A flat run of beta strands asks a binder to meet several kinds of chemistry at once. On this SnoaL-like domain-containing protein, the site mixes threonines and small aliphatic side chains with a phenylalanine, glutamates and an arginine, so nonpolar surface lies close to charges and hydrogen-bonding groups.

The target sequence is: MADIATVVDNYIAVWNEADPARRRDLIAQTWTEQGTYVDPLMAGEGVEGIDAMVAAAQQQFPGHRFELTFGPDAHNDVVRFTWTLVGVETGAAAAVGVDFATVAADGRLAAVTGFLEPAAA

The starting binder, a nanobody, is: QVQLQESGGGLVQAGGSLRLSCTTSGFTFSILEVSWFRQAPGEEREFVGRIARYTPTIRYADSVKGRFTISRDNAKNTFYLQMNSLKTEDTAVYYCAALTHGRVEFYWGQGTQVTVSS

In silico complex, binder last:
């Protein structure tokens, strides 16, 4: 049984994993079988849907890395945390998001809903 | 108003050490991380490293790994850059930059000059 800190670390690792086979394995360890992700820009369902979504995000932001920058903060069967997308070499921030997720009985994520902080004015 | 203020810069001999401080104030949104950048005359600004405020995440540019250490004192709203084994190539204005909830743009300090003489 993985604790919530480990599940959220694995969640972040999904977004950073470039190898499709390893990424699909991480998704299966992190989300329930019919698990979902949605934010204002993209959505995915199940291992294949989430894998395709993550691959698309990686192609849009080459040379970037997702980092956990707040949390996890959890209670009952819900968790929230903040991530930052940063350029590995530039150090620049490309996005900041807050994710809320429901946690299934087995400790995996059932549904993740993300919100993006607005771009600078 | 939101403010980041760097201090601790100065003139130091090659091989020496300096400790820079970045004191933050006036933020209404939580600071997620503080980054250090540096800029030498005529060059683009270069990432030095960053530290998250609430998680263990710390990252360094390859050029400073093993010589520089970033730390924080959340009670004092202060972030530190310890620079050891300084080289003349480390001469630059050093800036701290904060990323917050609420927007995807750094708040910048005014910078502090570090000059490493041979």
């Amino acid at each position: 049984m993985a604790d919530i800190a480990t599940v959220v670390d694995n969640y972040i690792a999904v977004w950073n994993e470039a190898d499709p086979a390893r990424r699909r394995d991480l998704i299966a360890q992190t989300w329930t079988e019919q698990g979902t992700y949605v934010d204002p820009l993209m959505a995915g369902e199940g291992v294949e849907g989430i894998d395709a979504m993550v691959a698309a995000a990686q192609q849009q932001f080459p040379g970037h890395r997702f980092e956990l920058t707040f949390g996890p903060d959890a209670h009952n069967d819900v968790v929230r945390f903040t991530w930052t997308l940063v350029g590995v070499e530039t150090g620049a921030a490309a996005a900041v998001g807050v994710d809320f997720a429901t946690v299934a009985a087995d400790g995996r994520l059932a549904a993740v809903t993300g919100f993006l902080e607005p771009a600078a004015a | 108003q939101v403010q980041l203020q760097e201090s601790g810069g100065g003139l130091v001999q090659a091989g020496g050490s300096l400790r820079l401080s970045c004191t933050t104030s006036g933020f209404t949104f939580s600071i997620l991380e503080v980054s250090w950048f540096r800029q030498a005359p005529g060059e683009e600004r270069e990432f030095v490293g960053r530290i998250a405020r609430y998680t263990p995440t710390i990252r360094y540019a390859d050029s400073v790994k093993g010589r520089f250490t970033i730390s924080r004192d959340n009670a004092k709203n202060t972030f530190y850059l310890q620079m050891n084994s300084l080289k003349t190539e480390d001469t630059a204005v050093y800036y701290c930059a904060a990323l917050t909830h609420g927007r995807v743009e750094f708040y910048w300090g005014q910078g502090t000059q570090v000059t490493v003489s041979s």

All structures and outcomes here come from computation, and none is measured in an experiment. Residues are numbered sequentially along each chain, not by an antibody scheme.

At the start, the binder's CDR2 lies along target residues E67 to F70, with binder R50 and R59 both forming salt bridges to target E67. CDR1 meets target T82, CDR3 covers target A93 to V96 and the tail from E117, and framework residues F37 and F47 rest on the target loop around G91. Each round mutates the working design, meaning the best one so far, and is compared with it.

Round 1 makes T55N and G102T, and the modelled interaction gets weaker. Binder T55 lies against target L68, T69 and F70 and hydrogen bonds to the L68 backbone, while the backbone of binder G102 bonds to target E117. The variant has no reliable pose, so disruption of either bond is only a possibility. Neither mutation is kept.

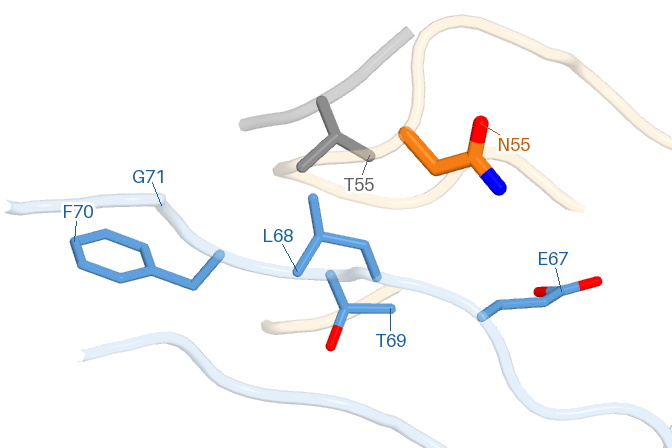
T55N is overlaid on the earlier pose beside target L68, T69 and F70, with the old side chain gray, the new one orange and target residues blue. Dashes in these pictures mark polar contacts in a single prediction; some don't hold up in repeat predictions, and the text doesn't count them.

Round 2 combines R59I, L99K and G102A for a predicted loss. Isoleucine cannot keep the salt bridge from binder R59 to target E67, and lysine brings a charge to where binder L99 meets target T84, A93 and V96. Either could be costly, but the variant cannot be placed with confidence, and the starting design stays.

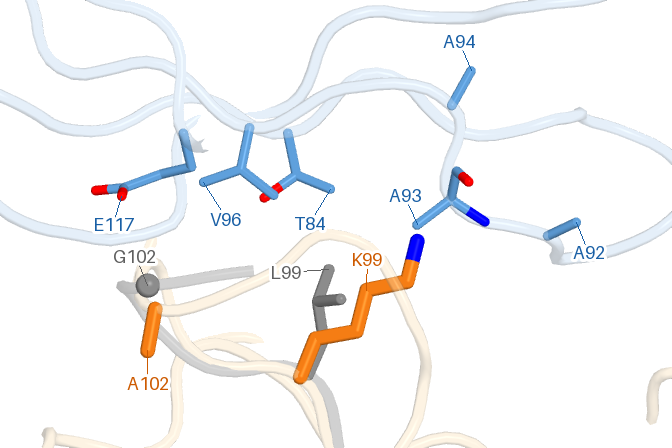
L99K and G102A are laid onto the earlier pose near target T84, A93, V96 and E117.

With L32F, Y54W and T57N in round 3, the modelled interaction weakens. Binder L32 touches target T82, binder Y54 target F70, and binder T57 target E67. The larger rings may fit poorly against the strands, though there is no dependable pose to check. The mutations are dropped.

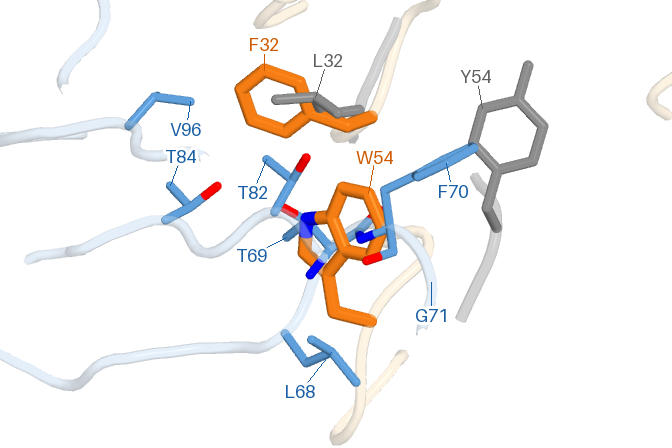
L32F and Y54W are superimposed on the earlier pose by target T69, F70 and T82.

Round 4 introduces L32M, E33L and H101F, giving a large predicted gain. Binder E33 sits near the like charge of target E67; leucine removes that pairing while only grazing target T69 and T84. Binder F101 settles against target T82, which the histidine hardly reaches, and position 32 shifts from target T82 to F70. Relief of repulsion and better nonpolar contact plausibly outweigh what is lost: binder L99 leaves target T84 and V96, and binder G102 gives up its bond to target E117. No single mutation can take the credit, and all three enter the working design.

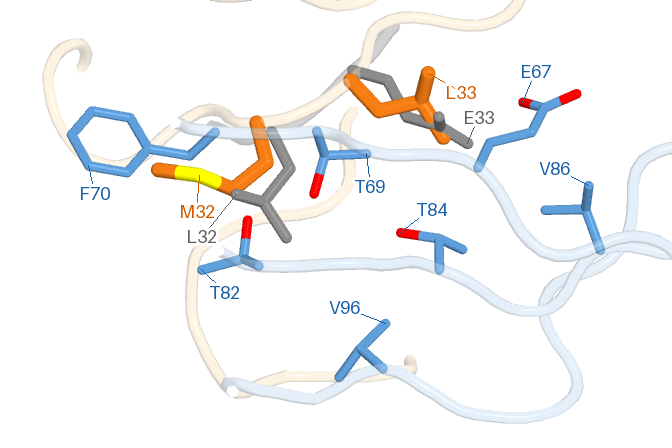
L32M and E33L are shown with target E67, F70, T82 and T84.

In round 5, M32D, Y54F and T57A make the modelled interaction much weaker. Binder M32 and Y54 both lean on target F70, and binder T57 on target E67. A carboxylate beside the phenyl ring is a likely liability, but without a trustworthy pose it cannot be separated from the trimming of the other two side chains. The working design stands.

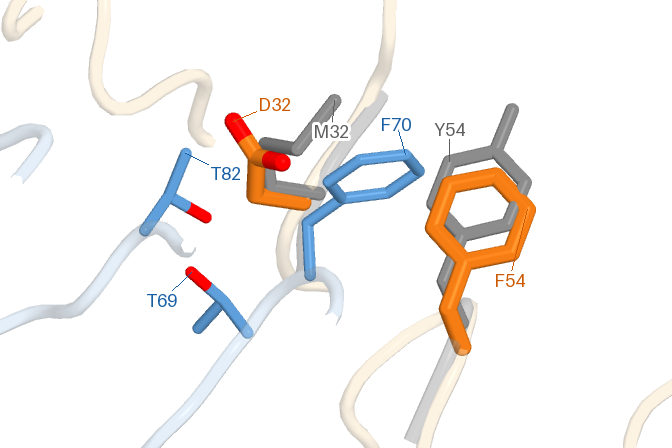
Y54F and M32D are overlaid on the earlier pose with target T69, F70 and T82.

Round 6 pairs T28V with M32L, and the modelled interaction gets stronger. The restored leucine lies on target T69 and T82 instead of F70. Binder F101 now reaches target F70, and binder L99 regains target T84 and V96, although binder V104 loses target A119. Leucine may let its neighbours share the surface better. Position 28 makes no lasting contact in either form, but an indirect effect remains possible. Both mutations are carried forward.

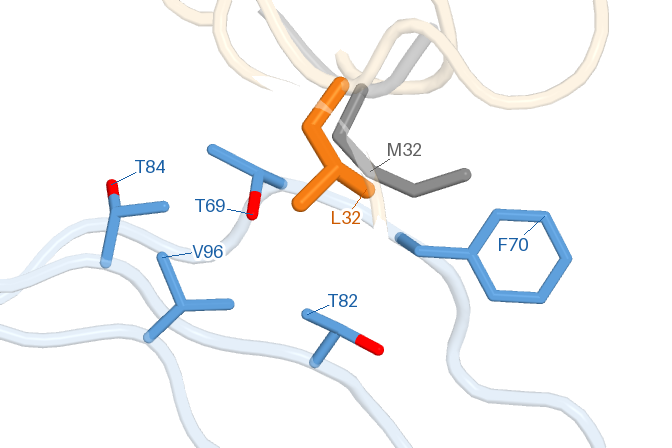
M32L is shown among target T69, F70, T82, T84 and V96.

Round 7, F101H with V104F, brings a predicted loss. Histidine gives up target F70 and T82 and only brushes target E117. Binder F104 keeps the valine's partners, adds target P118 and A119, and makes backbone hydrogen bonds to target P118 and A120. Target V96 passes from binder L99 to L32, and binder F106 leaves target A93. The added grip on the tail apparently fails to repay the losses on the strands, and the pair is discarded.

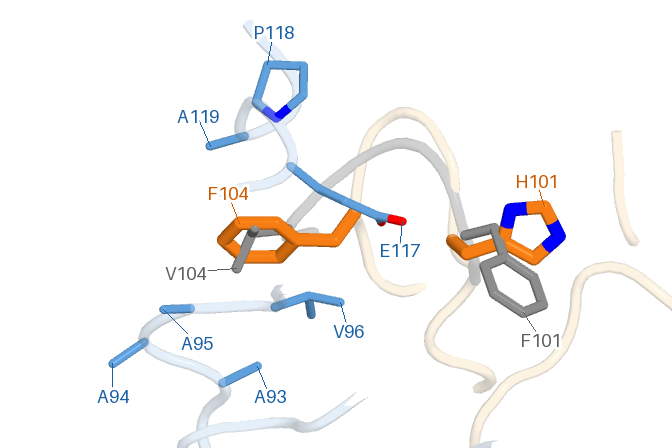
V104F and F101H appear with target A93 to V96 and E117 to A119.

Round 8 tries G102D with V104F, and the predicted loss is large. Binder G102 lies just within reach of target E117 and P118, so aspartate could meet a like charge while also restricting the loop's backbone. Phenylalanine adds bulk where binder V104 rests on target A93 to V96. No reliable pose settles the cause, and neither is adopted.

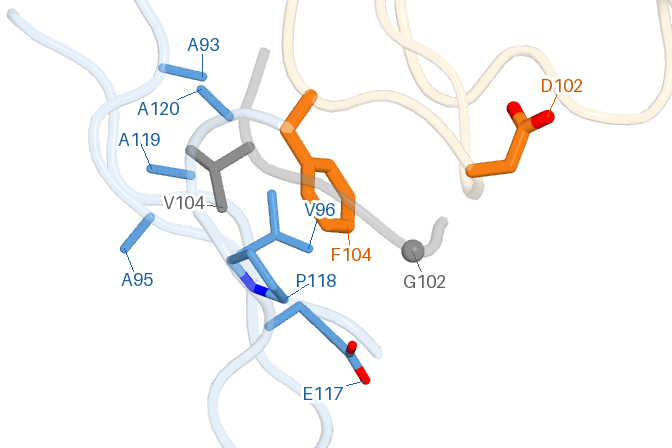
V104F and G102D are drawn near target V96, E117 and P118.

After A52T and T55H in round 9, the modelled interaction is much weaker. Position 52 only skims target T69 either way. Binder H55 still touches target L68 and bonds to the target G71 backbone, but loses the threonine's L68 backbone bond and its contact with T69 and F70. Binder T57 also lets go of target E67 and L68, and binder L33 of target T84, which suggests a wider loosening. The working design is unchanged.

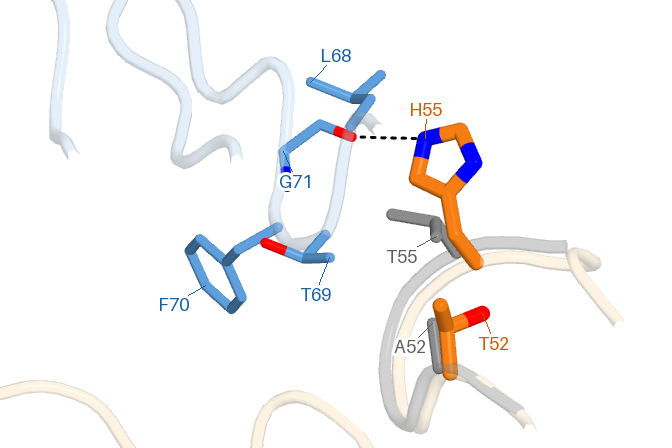
T55H and A52T are shown along target L68 to G71.

Round 10 makes T57H, L99W and R103K, with a large predicted loss. Binder T57 touches target E67 and bonds to the L68 backbone, binder L99 fits against target T84, A93 and V96, and binder R103 has only glancing contacts. The new rings may be too bulky, though the variant's placement is uncertain. None is retained.

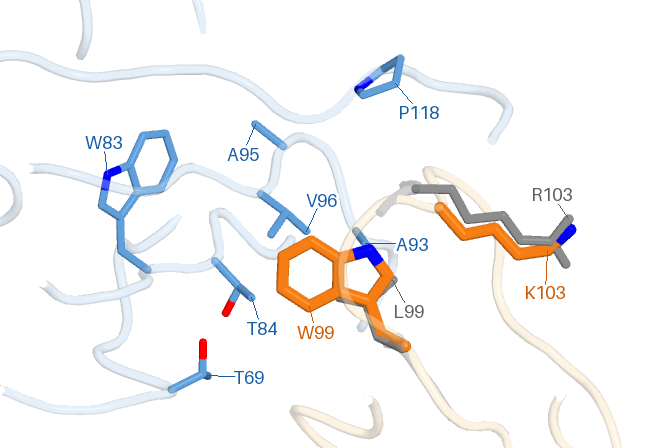
L99W and R103K are laid onto the earlier pose near target T84, A93, V96 and P118.

In round 11, L99W and V104W weaken the modelled interaction greatly. Binder L99 and V104 both lie on target A93 and V96, so two tryptophans would probably crowd the same small patch. No convincing pose emerges, and the aliphatic residues stay.

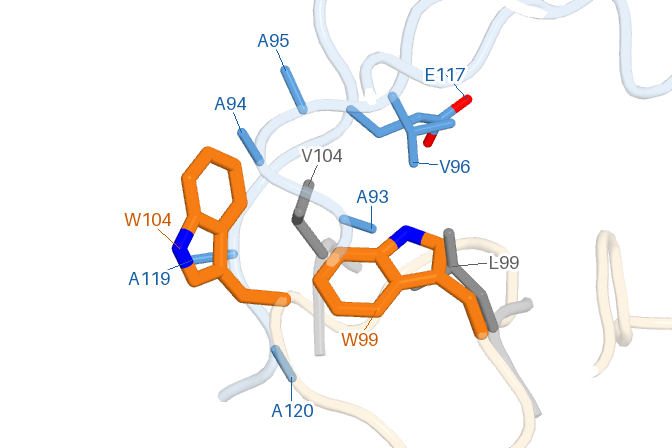
V104W and L99W appear beside target A93 to V96 and E117.

Round 12 couples L32Y with R50E and gives a large predicted loss. Binder R50 pairs with target E67 and touches V86, so glutamate would turn attraction into repulsion. Tyrosine also adds bulk where binder L32 meets target T69 and T82. Charge reversal is the readier explanation, but it is not isolated and the pose is unresolved. Both mutations are set aside.

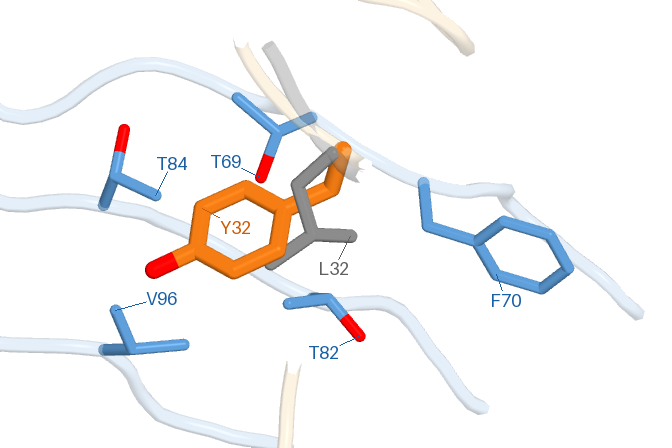
L32Y is overlaid on the earlier pose with target T69, F70 and T82.

Round 13 applies L33E and F101H, and the modelled interaction gets weaker. Binder E33 touches target T69 and hydrogen bonds to T84, but is again close to the negative charge of target E67. Binder H101 keeps target T82 and loses F70, while binder F106 loses target A93. Reverting the two together supports the value of L33 and F101 as a pair, without showing which matters more, and they remain in place.

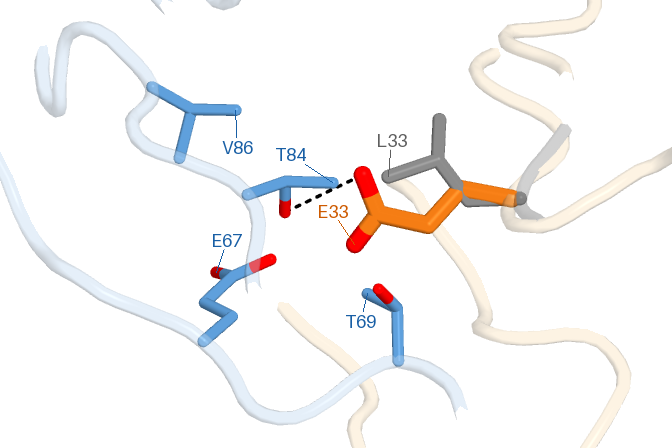
L33E is shown with target E67, T69, T84 and V86.

T55Y, T57N and V104L, in round 14, produce a large predicted loss. Both binder threonines hydrogen bond to the target L68 backbone, a close approach that tyrosine may prevent. Leucine also changes the shape presented to target A93 to V96. The new contacts cannot be read with confidence, and the working design holds.

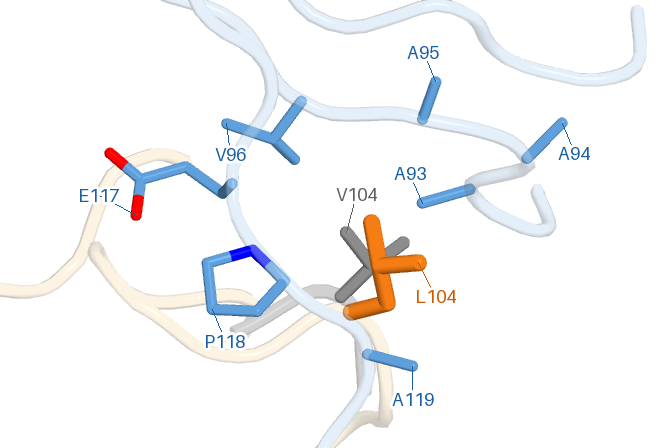
V104L is drawn against target A93 to V96 and E117 to A119.

Round 15 makes P56S and T57I, for a predicted gain. Binder I57 still lies against target E67 but lacks the threonine's bond to the target L68 backbone, so that bond appears dispensable. Neither proline nor serine at 56 has a persistent target contact. The contacts do not explain the gain, though a change in loop flexibility is conceivable. Both mutations join the working design.

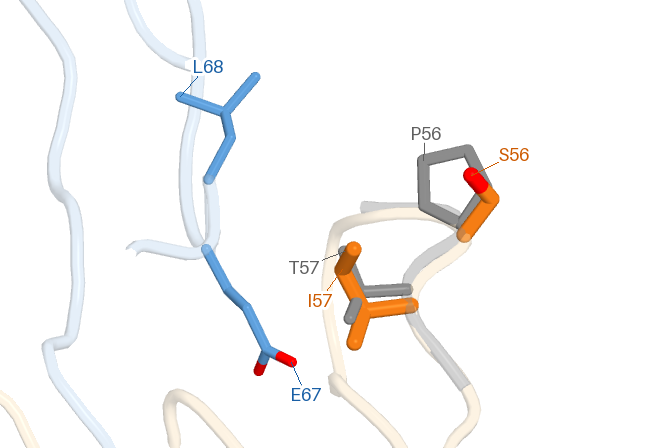
T57I and P56S are shown beside target E67 and L68.

With L32D and R103K in round 16, the modelled interaction becomes far weaker. Binder L32 covers target T69 and T82, whereas binder R103 only grazes target V96 and the tail, and lysine preserves its charge. As in round 5, the cost of burying aspartate is the likelier cause, with no firm pose to confirm it. Neither mutation is kept.

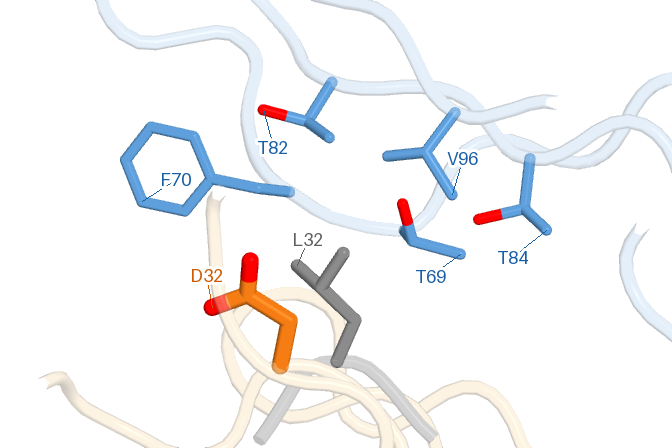
L32D is superimposed on the earlier pose near target T69, F70 and T82.

Round 17 tests A52N and F101S, and a large predicted loss follows. Binder N52 gains a hydrogen bond to the target L68 backbone, where alanine has no steady contact. Serine at 101, however, abandons target F70 and T82, while binder L33 loses target T84 and binder V104 loses target V96 and E117. The new bond seems a poor exchange for that packing, and the variant is dropped.

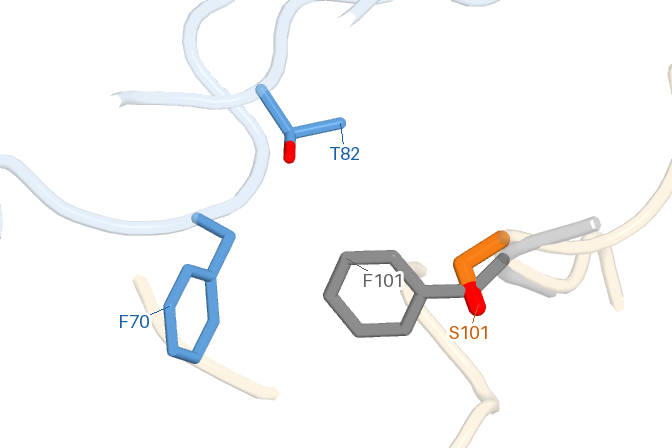
F101S is shown with target F70 and T82.

In round 18, L33H and I57L leave the modelled interaction weaker. Binder L57 touches target E67 as isoleucine does, but binder H33 trades firm contact with target T84 for marginal contact with T69, T84 and V86. Binder V104 also loses target V96, E117 and its backbone bond to P118, perhaps because the binder sits differently. The working design is retained.

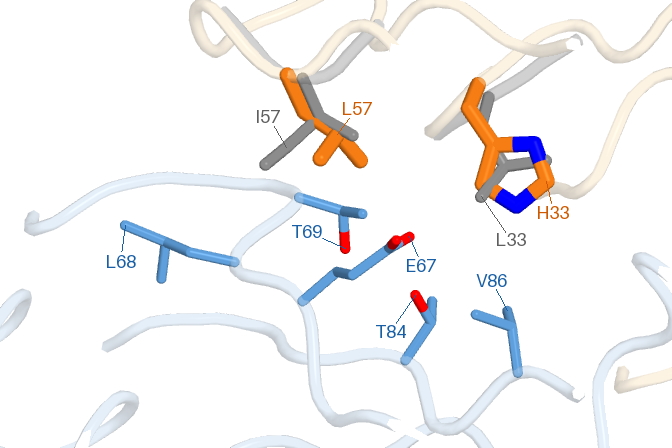
I57L and L33H appear with target E67, T69, T84 and V86.

The best design overall is the one from round 15. It carries T28V, E33L, P56S, T57I and H101F, and its confidently modelled interface represents a large predicted gain over the start.

Its sequence is: QVQLQESGGGLVQAGGSLRLSCTTSGFVFSILLVSWFRQAPGEEREFVGRIARYTSIIRYADSVKGRFTISRDNAKNTFYLQMNSLKTEDTAVYYCAALTFGRVEFYWGQGTQVTVSS

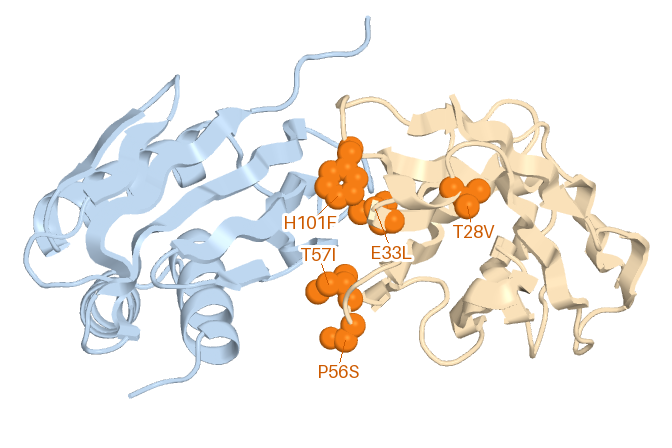
The whole final complex is shown with the target pale blue, the binder pale orange and the side chains that differ from the start as orange spheres.

The predictions favor a binder that covers the target's strands with moderately sized nonpolar side chains. That means leucine at 32 on target T69 and T82, leucine at 33 on target T84, leucine at 99 on target T84, A93 and V96, and phenylalanine at 101 on target F70 and T82. Valine at 104 extends this cover over target A93 to V96 and makes a backbone bond to target P118. Binder Y54 adds an aromatic contact with target F70, and binder F37 and F47, never varied, lie on the loop around target G91.

The favored polar anchors are binder R50 and R59, paired with target E67, and the compact binder T55, bonded to the target L68 backbone. Position 57 can do without its hydrogen bond, at least as isoleucine beside S56. The predictions disfavor variants with acids at binder positions 32, 33, 50 or 102, rings at 32, 55, 99 or 104, lysine at 99, or polar replacements for F101. Because every round changes more than one residue, these preferences describe combinations, and the best supported is the nonpolar pair of L33 and F101.